Redesigning a nanobody against a fungal TUDOR domain protein

The surface this nanobody covers is made of short strands and the loops around them, with charged and polar side chains lying beside nonpolar ones. It belongs to the hypervirulence associated protein TUDOR domain-containing protein from Xylariales. All structures and binding effects described here are computed, not measured.

Target sequence, possibly one domain of the protein: MPYQDSKVVFLPNSDRPTVRKYPDEPKFRPNDDVYIQSTGTTERRGPYVVLSVNNKRYTLGDANGQPIQNGQAFEEKDLVLKDPFE

Starting nanobody: QVQLQESGGGLVQPGGSLRLSCAASGSIDSFNIMGWYRQAPGKQREPVAISRNDGTTDYAEPVKGRFTISRDNAQNKVYLQMNSLKPEDTAVYYCWLRQRFGGGDSWGQGTQVTVSS

Computed backbone of the complex, before any changes:
Amino acid sequence: MPYQDSKVVFLPNSDRPTVRKYPDEPKFRPNDDVYIQSTGTTERRGPYVVLSVNNKRYTLGDANGQPIQNGQAFEEKDLVLKDPFE
Amino acid sequence: QVQLQESGGGLVQPGGSLRLSCAASGSIDSFNIMGWYRQAPGKQREPVAISRNDGTTDYAEPVKGRFTISRDNAQNKVYLQMNSLKPEDTAVYYCWLRQRFGGGDSWGQGTQVTVSS
């Protein structure tokens, strides 16, 4: 289910909400697993680990911790969370 | 090689509380996830809670609001505070550690939690 802007506050040390608590809060956190999947497509790549987050821009790593695409940042709209319990 | 040692399991009545502890030792990088899984008799092992290296957490739906995971990065320990325990929480609870960069997953031996009248 995609996140929706509903004025929900997302706190760093709390459970991940199904709806973001603050509209400017990043959707993903360091050490999350994500897939790369552009809006409107069915192809997805990954999973990759989120290495860092800066202004809702994400650097992703491979299984060895190396930044993919030479550390080029990814936008939230192109990422999908992998269930942390899978 | 990482080694995980659980403690704190036991027998408790419904509505009671227990606190599990897990100490990790060995070669552990700082970009890790620690957590707890559980397995009841005749069921598959299922997730309970995780805590990332920065202290952020995720909980499985059956335990939200009742269980709290926390960690001490200086000692490489993770804790599970279990409140409002129910008979369906009866299981062996396993400490789990995932290293992101070449280390893989490590599991503890498990500690029994039994919730019964």

Numbering runs sequentially along each chain and follows no antibody scheme. Mutations are always in the binder, and each trial is compared with the baseline, the best design so far.

Trial 1 makes R52H and D54I in CDR2. Binder Arg52 forms a salt bridge with target Asp32 and rests against Asn31, though close to the like charges of Arg16 and Arg29. Binder Asp54 has no steady contact. Introducing the pair is predicted to lower binding sharply, and no reliable pose emerges. Histidine, shorter and mostly neutral, probably cannot sustain the salt bridge.

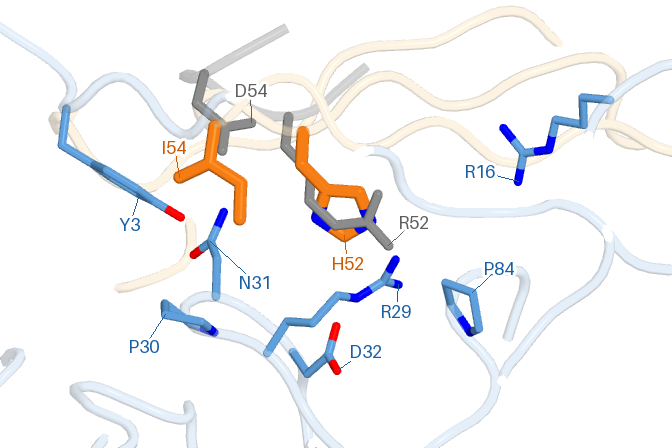
R52H and D54I near target Arg29, Asn31 and Asp32, with old side chains gray, new ones orange and target residues blue. Dashes in these pictures mark polar contacts in a single prediction; only those that persist from model to model count as bonds in the text.

Trial 2 makes F31N, D54Y and R100M. In CDR1, Phe31 lies against target Pro30, Asn31, Val49 and Leu51. In CDR3, Arg100 hydrogen-bonds to target Asn31, pairs with Asp33 and touches Val49. The variant's predicted grip is looser than before. In a shifted pose, the new asparagine touches target Pro30 and bonds to Asn31, Tyr54 meets Arg29, and Met100 lies on Pro30, Asn31 and Leu51. Binder Arg98 takes over Asp33, but this apparently cannot make up for the lost ring and hydrogen bonds.

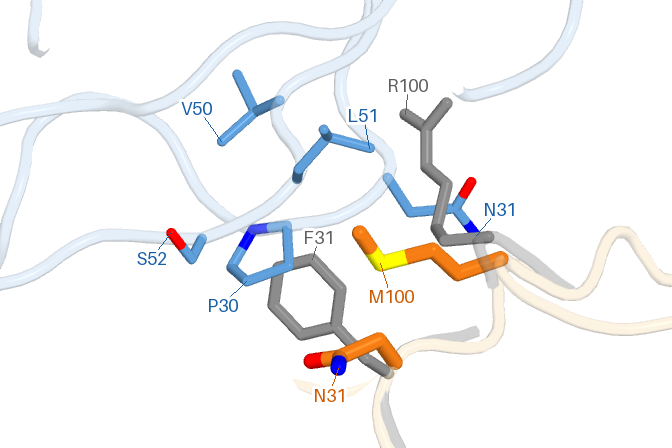
R100M and F31N near target Pro30, Asn31 and Leu51, with the old binder laid onto the new pose.

Trial 3 combines N32I, R52Y and D54G. Binder Asn32 makes a backbone hydrogen bond to target Asn31, Arg52 pairs with Asp32, and Asp54 is free. The result is a large predicted regression from the baseline, with no dependable pose. Losing the charge at 52 is again a plausible cause, though the mutations cannot be separated.

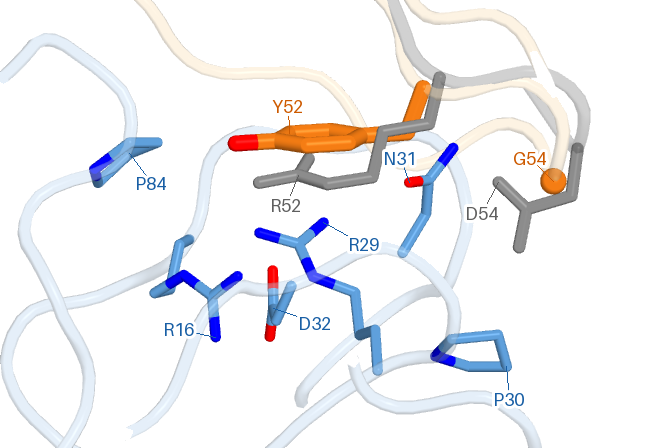
R52Y and D54G laid onto the earlier pose, near target Arg29, Asn31 and Asp32.

Trial 4 makes N32R, T56N and D58L. Besides the bond from Asn32, this involves Thr56, which touches target Arg29, and Asp58, which forms salt bridges with Arg16 and Arg29 and lies against Pro84 and Phe85. The binder is predicted to underperform the baseline badly and cannot be placed with confidence. Leucine may leave those target arginines without a countercharge.

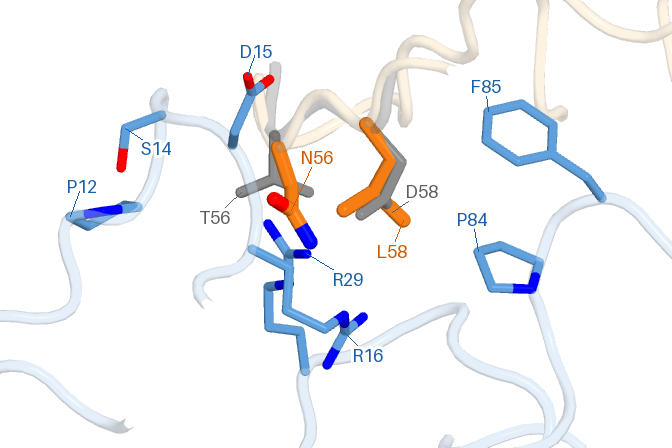
D58L and T56N laid onto the earlier pose, near target Arg16, Arg29 and Phe85.

Trial 5 combines D58L with N53D and T57P. Binder Asp58 pairs with the target arginines, Asn53 hydrogen-bonds to Asn31, and Thr57 grazes Asn13, Ser14, Asp15 and Arg29. The computed verdict is strongly destabilizing for binding, and the pose is uncertain. D58L is a suspect again, but proline could also distort CDR2.

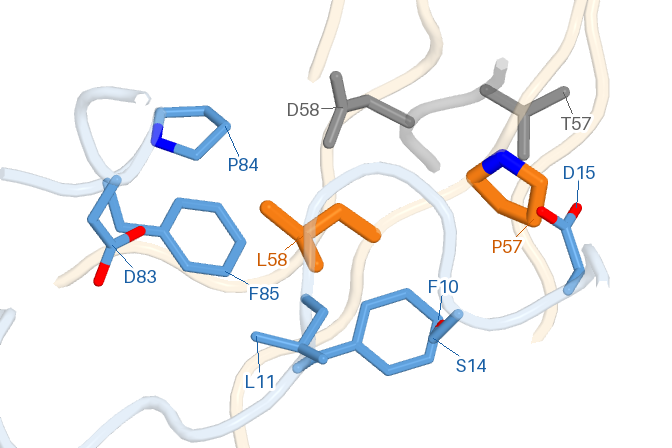
D58L and T57P near target Ser14, Asp15, Pro84 and Phe85.

Trial 6 makes D54S and T57L, replacing the free aspartate and the threonine that skims the target's loop around Ser14. Predicted binding rises. The pose shifts, Ser54 hydrogen-bonds to the backbone of target Pro30, and Leu57 brushes Asp15 and Arg16. Binder Arg52 switches from target Asp32 to Asp33 and bonds to the Asn31 backbone. A small, neutral residue at 54 may let CDR2 settle better, though neither mutation is tested alone. Both enter the baseline.

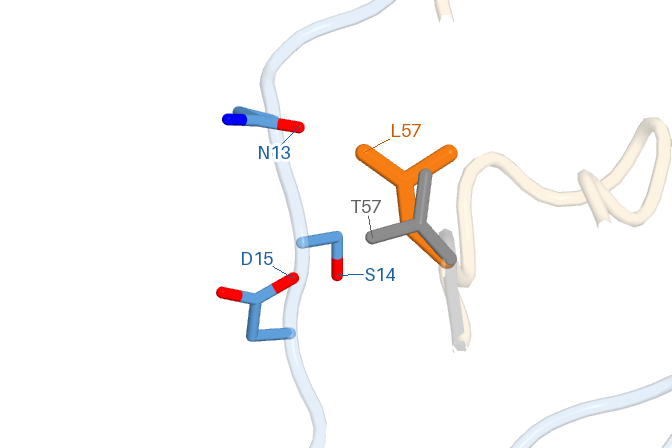
T57L near target Asn13, Ser14 and Asp15, with the old binder laid onto the new pose.

Trial 7 makes F31Y, N32G and Y59H. Binder Phe31 covers target Asn31, Val49 and Leu51, Asn32 bonds to Asn31, and Tyr59 lightly touches Asn13, Asp15 and Phe85. Introducing these is predicted to lower binding greatly. The binder moves, no new residue holds a steady contact, and Arg52 loses target Asp33. A hydroxyl may suit the nonpolar patch poorly, and glycine may loosen CDR1.

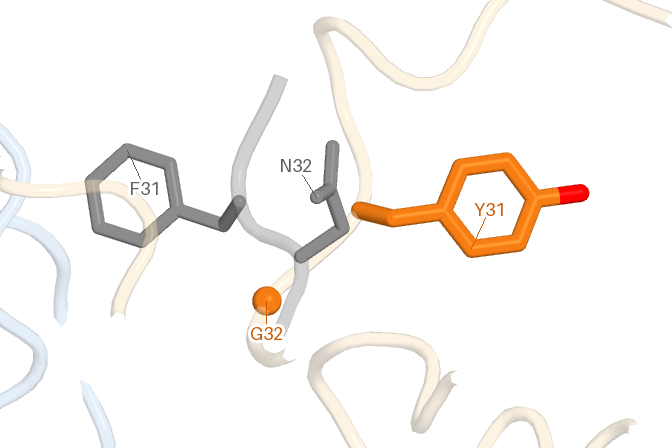
F31Y and N32G, with the old binder laid onto the new pose and no target residue near enough to draw.

Trial 8 makes I50R, G55D and F101Y. Binder Ile50 sits on target Pro84 and Phe85, Gly55 has no steady partner, and Phe101 covers Val49, Leu51, Asn64 and Gly65. The modelled grip is far looser than before, with no trustworthy pose. Arginine at 50 would push a charge against nonpolar rings, one plausible cause among these changes.

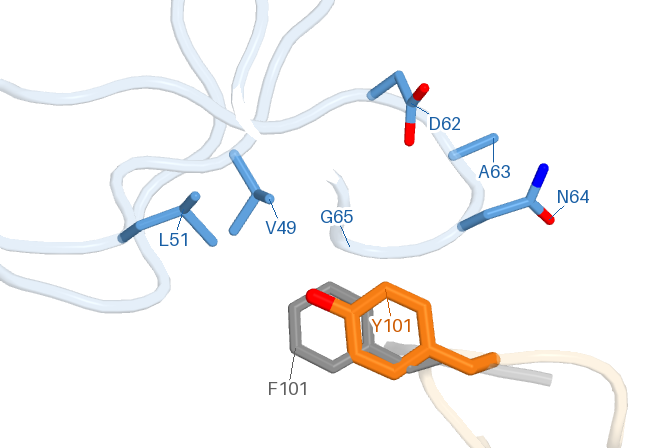
F101Y near target Val49, Leu51, Asn64 and Gly65.

Trial 9 makes N53Q, S54F and G102W. Binder Asn53 and Ser54 hydrogen-bond to target Asn31 and Pro30 respectively, while Gly102 grazes Ala63. This is a large predicted regression. In the shifted pose, Gln53 makes a backbone bond to target Asn31, Phe54 only brushes Pro30, and Trp102 finds no steady partner. Binder Arg52 loses target Asp33, suggesting that the added bulk displaces the loops.

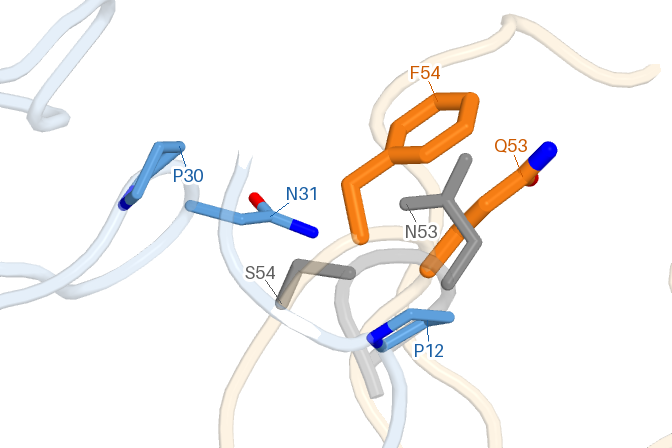
S54F and N53Q near target Pro12, Pro30 and Asn31.

Trial 10 makes L57T, R98L and R100P. Binder Leu57 skims target Asp15 and Arg16, Arg98 has no steady contact, and Arg100 engages Asn31, Asp33 and Val49. The binder is predicted to fall far short of the baseline and has no reliable pose. Proline offers neither charge nor hydrogen-bond donors, making R100P the likeliest cause.

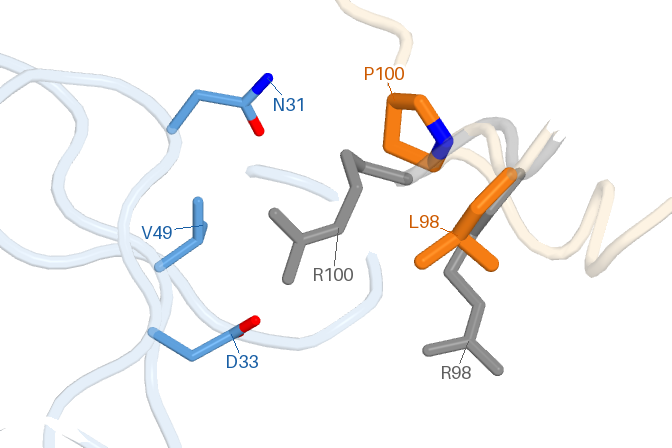
R100P and R98L laid onto the earlier pose, near target Asn31, Asp33 and Val49.

Trial 11 pairs G55S, at a position without steady contacts, with R100K, at the arginine holding target Asn31 and Asp33. The predicted verdict is destabilizing. The pose shifts and Ser55 grazes target Arg29. Lys100 keeps Asp33, Val49 and the Asn31 backbone, but loses the bond to that residue's side chain. Charge alone seems insufficient, since arginine's branched tip can reach more partners than lysine's.

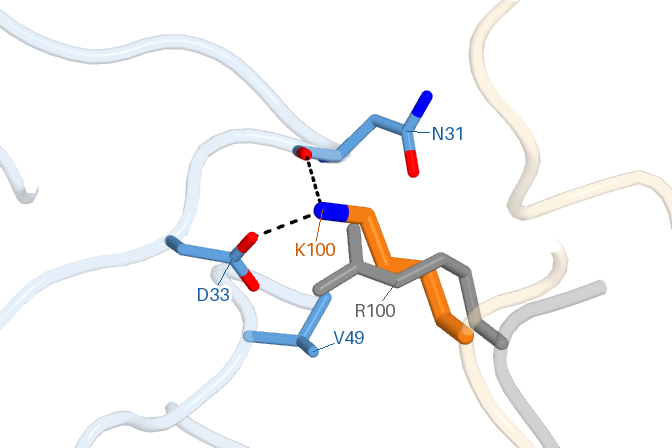
R100K near target Asn31, Asp33 and Val49.

Trial 12 makes I50M and R100M. Binder Ile50 rests on target Pro84 and Phe85, and Arg100 bridges Asn31 and Asp33. Predicted binding drops steeply, leaving no credible pose. Methionine cannot supply arginine's polar bonds, although the change at 50 may contribute too.

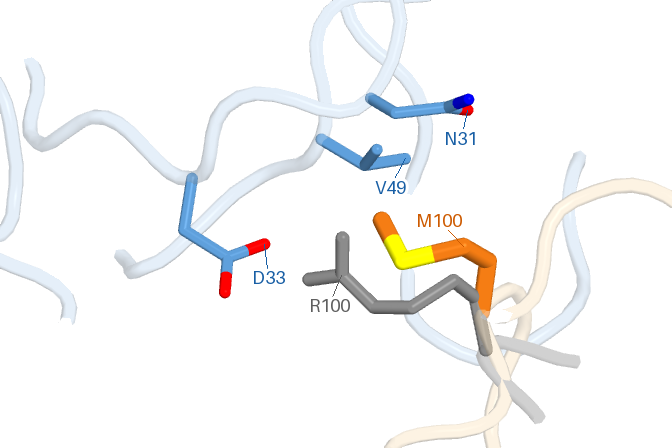
R100M near target Asn31, Asp33 and Val49.

Trial 13 makes T56S and F101W. Binder Thr56 now touches target Arg16, and Phe101 covers Val49, Leu51, Asn64 and Gly65. Introducing both is predicted to leave binding about level. In a shifted pose, Ser56 hydrogen-bonds to target Asp32, while Trp101 reaches Pro2 and keeps Asn64 and Gly65 but leaves Val49 and Leu51. Gains and losses appear to cancel, and the baseline stays.

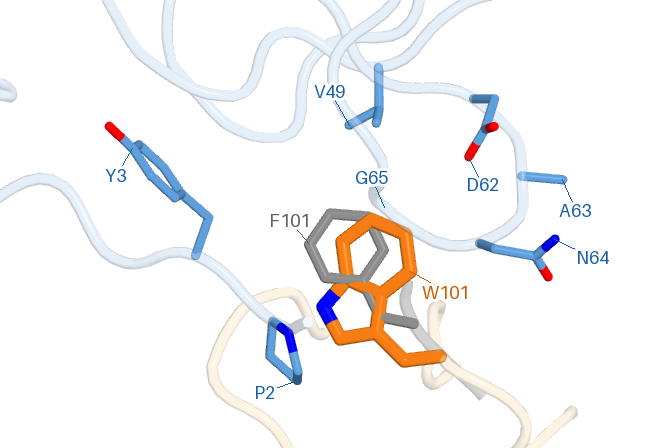
F101W near target Pro2, Val49, Asn64 and Gly65.

Trial 14 repeats T56S and F101W, at the residues touching target Arg16 and the Val49 patch, and adds R98L at an arginine with no steady partner. The predicted grip is tighter than the baseline's. The pose shifts, Ser56 bonds to target Asp32, Ser54 meets Phe10, and Trp101 covers Val49 and Leu51 along with Asn64 and Gly65. Comparison with trial 13 credits R98L in this setting. Leu98 has no steady contact itself, so it may act by changing how CDR3 sits. All three mutations are carried forward.

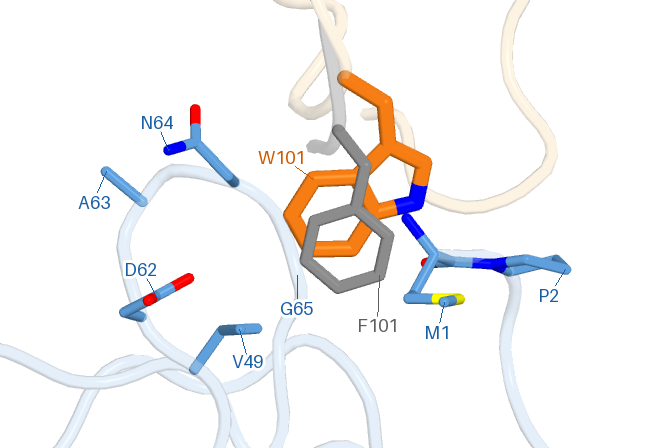
F101W near target Pro2, Val49, Ala63, Asn64 and Gly65.

Trial 15 makes I33F and S54K. Binder Ile33 grazes target Asn31, while Ser54 touches Phe10 and bonds to Pro30. The prediction is a large regression from the baseline. The binder shifts, Phe33 only brushes target Asn31 and Asp33, and Lys54 only brushes Pro30. Binder Arg52 slips back from target Asp33 to Asp32. Larger side chains again seem to unseat CDR2.

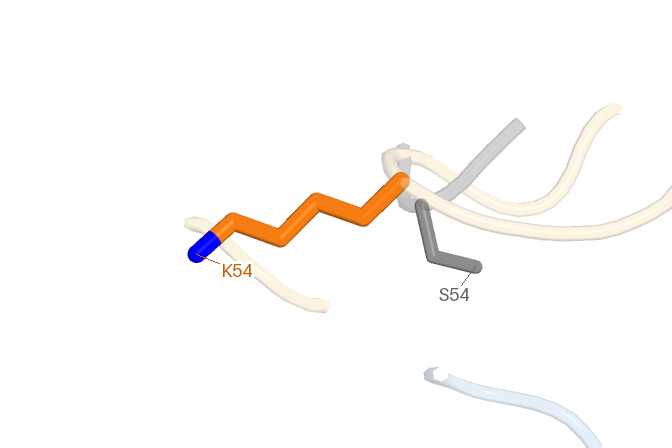
S54K, with the old binder laid onto the new pose and no target residue near enough to draw.

Trial 16 makes S54G and Q99N. Binder Ser54 contacts target Phe10 and Pro30, and Gln99 has no steady partner. The variant is predicted to outperform the baseline. Gly54 lightly touches target Phe10, Leu11, Asn13, Arg29 and Pro30, while Asn99 stays free. Binder Phe31 and Asn53 gain backbone bonds to target Asn31, and Ser56 trades Asp32 for Arg16. Glycine may let the loop nestle closer, though its effect is not isolated, and it did not rescue trial 3. Both mutations join the baseline.

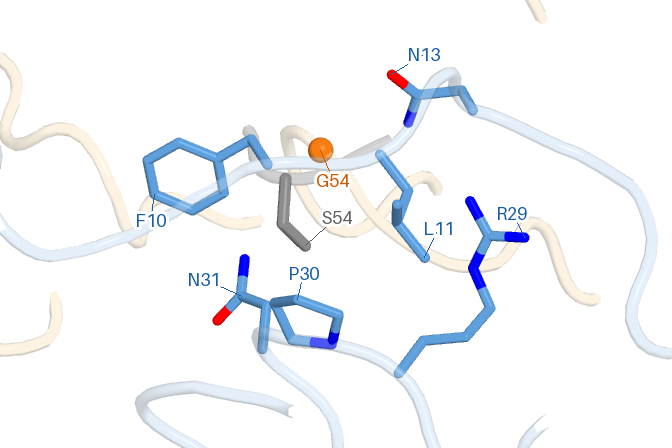
S54G near target Phe10, Leu11, Asn13, Arg29 and Pro30.

Trial 17 makes N53T and G55H. Binder Asn53 makes a backbone bond to target Asn31, and Gly55 now pairs backbone to backbone with Ser14. The computed verdict is destabilizing. Thr53 keeps its bond and adds another to target Asn31, but His55 bonds to Arg29 in place of Ser14, and Ser56 leaves Arg16 for Asp32. The lost backbone pairing probably outweighs the new bonds.

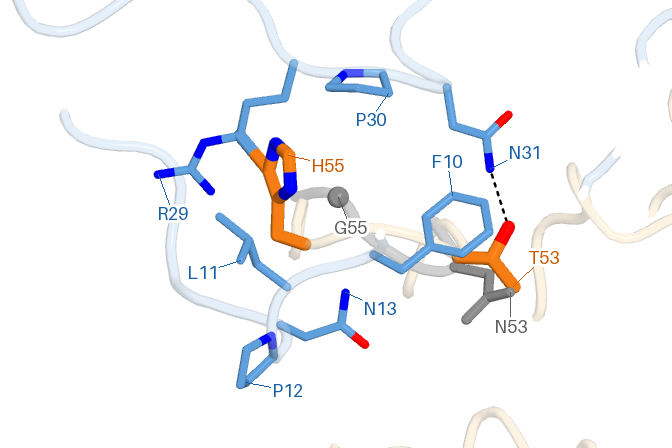
G55H and N53T near target Asn13, Arg29, Pro30 and Asn31.

Trial 18 makes S30G and Y59R. Binder Ser30 hydrogen-bonds to target Asp5, and Tyr59 grazes Asp15 and Phe85. Predicted binding drops sharply. The pose shifts, Gly30 has no steady contact, Arg59 only skims target Leu11 and Phe85, and Phe31 loses its backbone bond to Asn31. Removing the serine hydroxyl may release CDR1, but Y59R could share the blame.

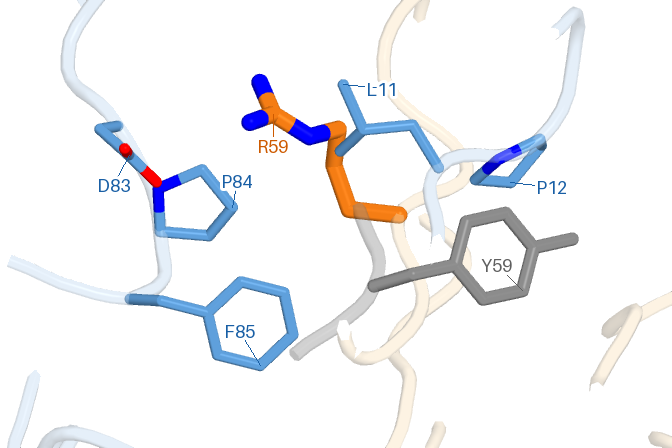
Y59R near target Leu11, Pro84 and Phe85, with the old binder laid onto the new pose.

The best design overall comes from trial 16 and carries D54G, T56S, T57L, R98L, Q99N and F101W. It is predicted to bind far better than the start, with a confidently modelled interface.

Final nanobody: QVQLQESGGGLVQPGGSLRLSCAASGSIDSFNIMGWYRQAPGKQREPVAISRNGGSLDYAEPVKGRFTISRDNAQNKVYLQMNSLKPEDTAVYYCWLLNRWGGGDSWGQGTQVTVSS

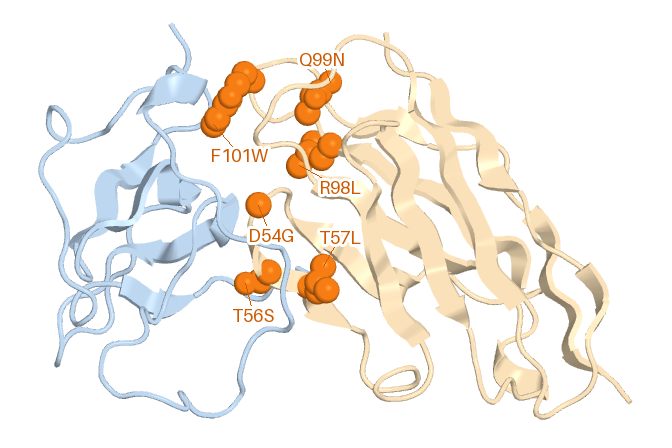
The whole final complex, with the target pale blue, the binder pale orange and the side chains that differ from the start as orange spheres.

The predictions favor a binder centred on target Asn31 and Asp33. Arginines at binder positions 52 and 100 engage both, while positions 31, 32 and 53 add backbone bonds to Asn31. Binder Asp58 answers target Arg16, and Ser30 reaches Asp5. The nonpolar surfaces suit Phe31 and a large aromatic at 101 over target Val49 and Leu51, and Ile50 against Pro84 and Phe85. Small residues at binder positions 54 to 56 appear to let Gly55 and Leu57 pair with the target's backbone around Ser14, and leucine is favored at 98 alongside Ser56 and Trp101.

The predictions argue against replacing Arg52, Asp58 or Arg100, even with lysine at 100, against bulk at 54 or any side chain at 55, and against added polarity at 31 or 50. Because mutations come in groups, these preferences are inferences from recurring patterns.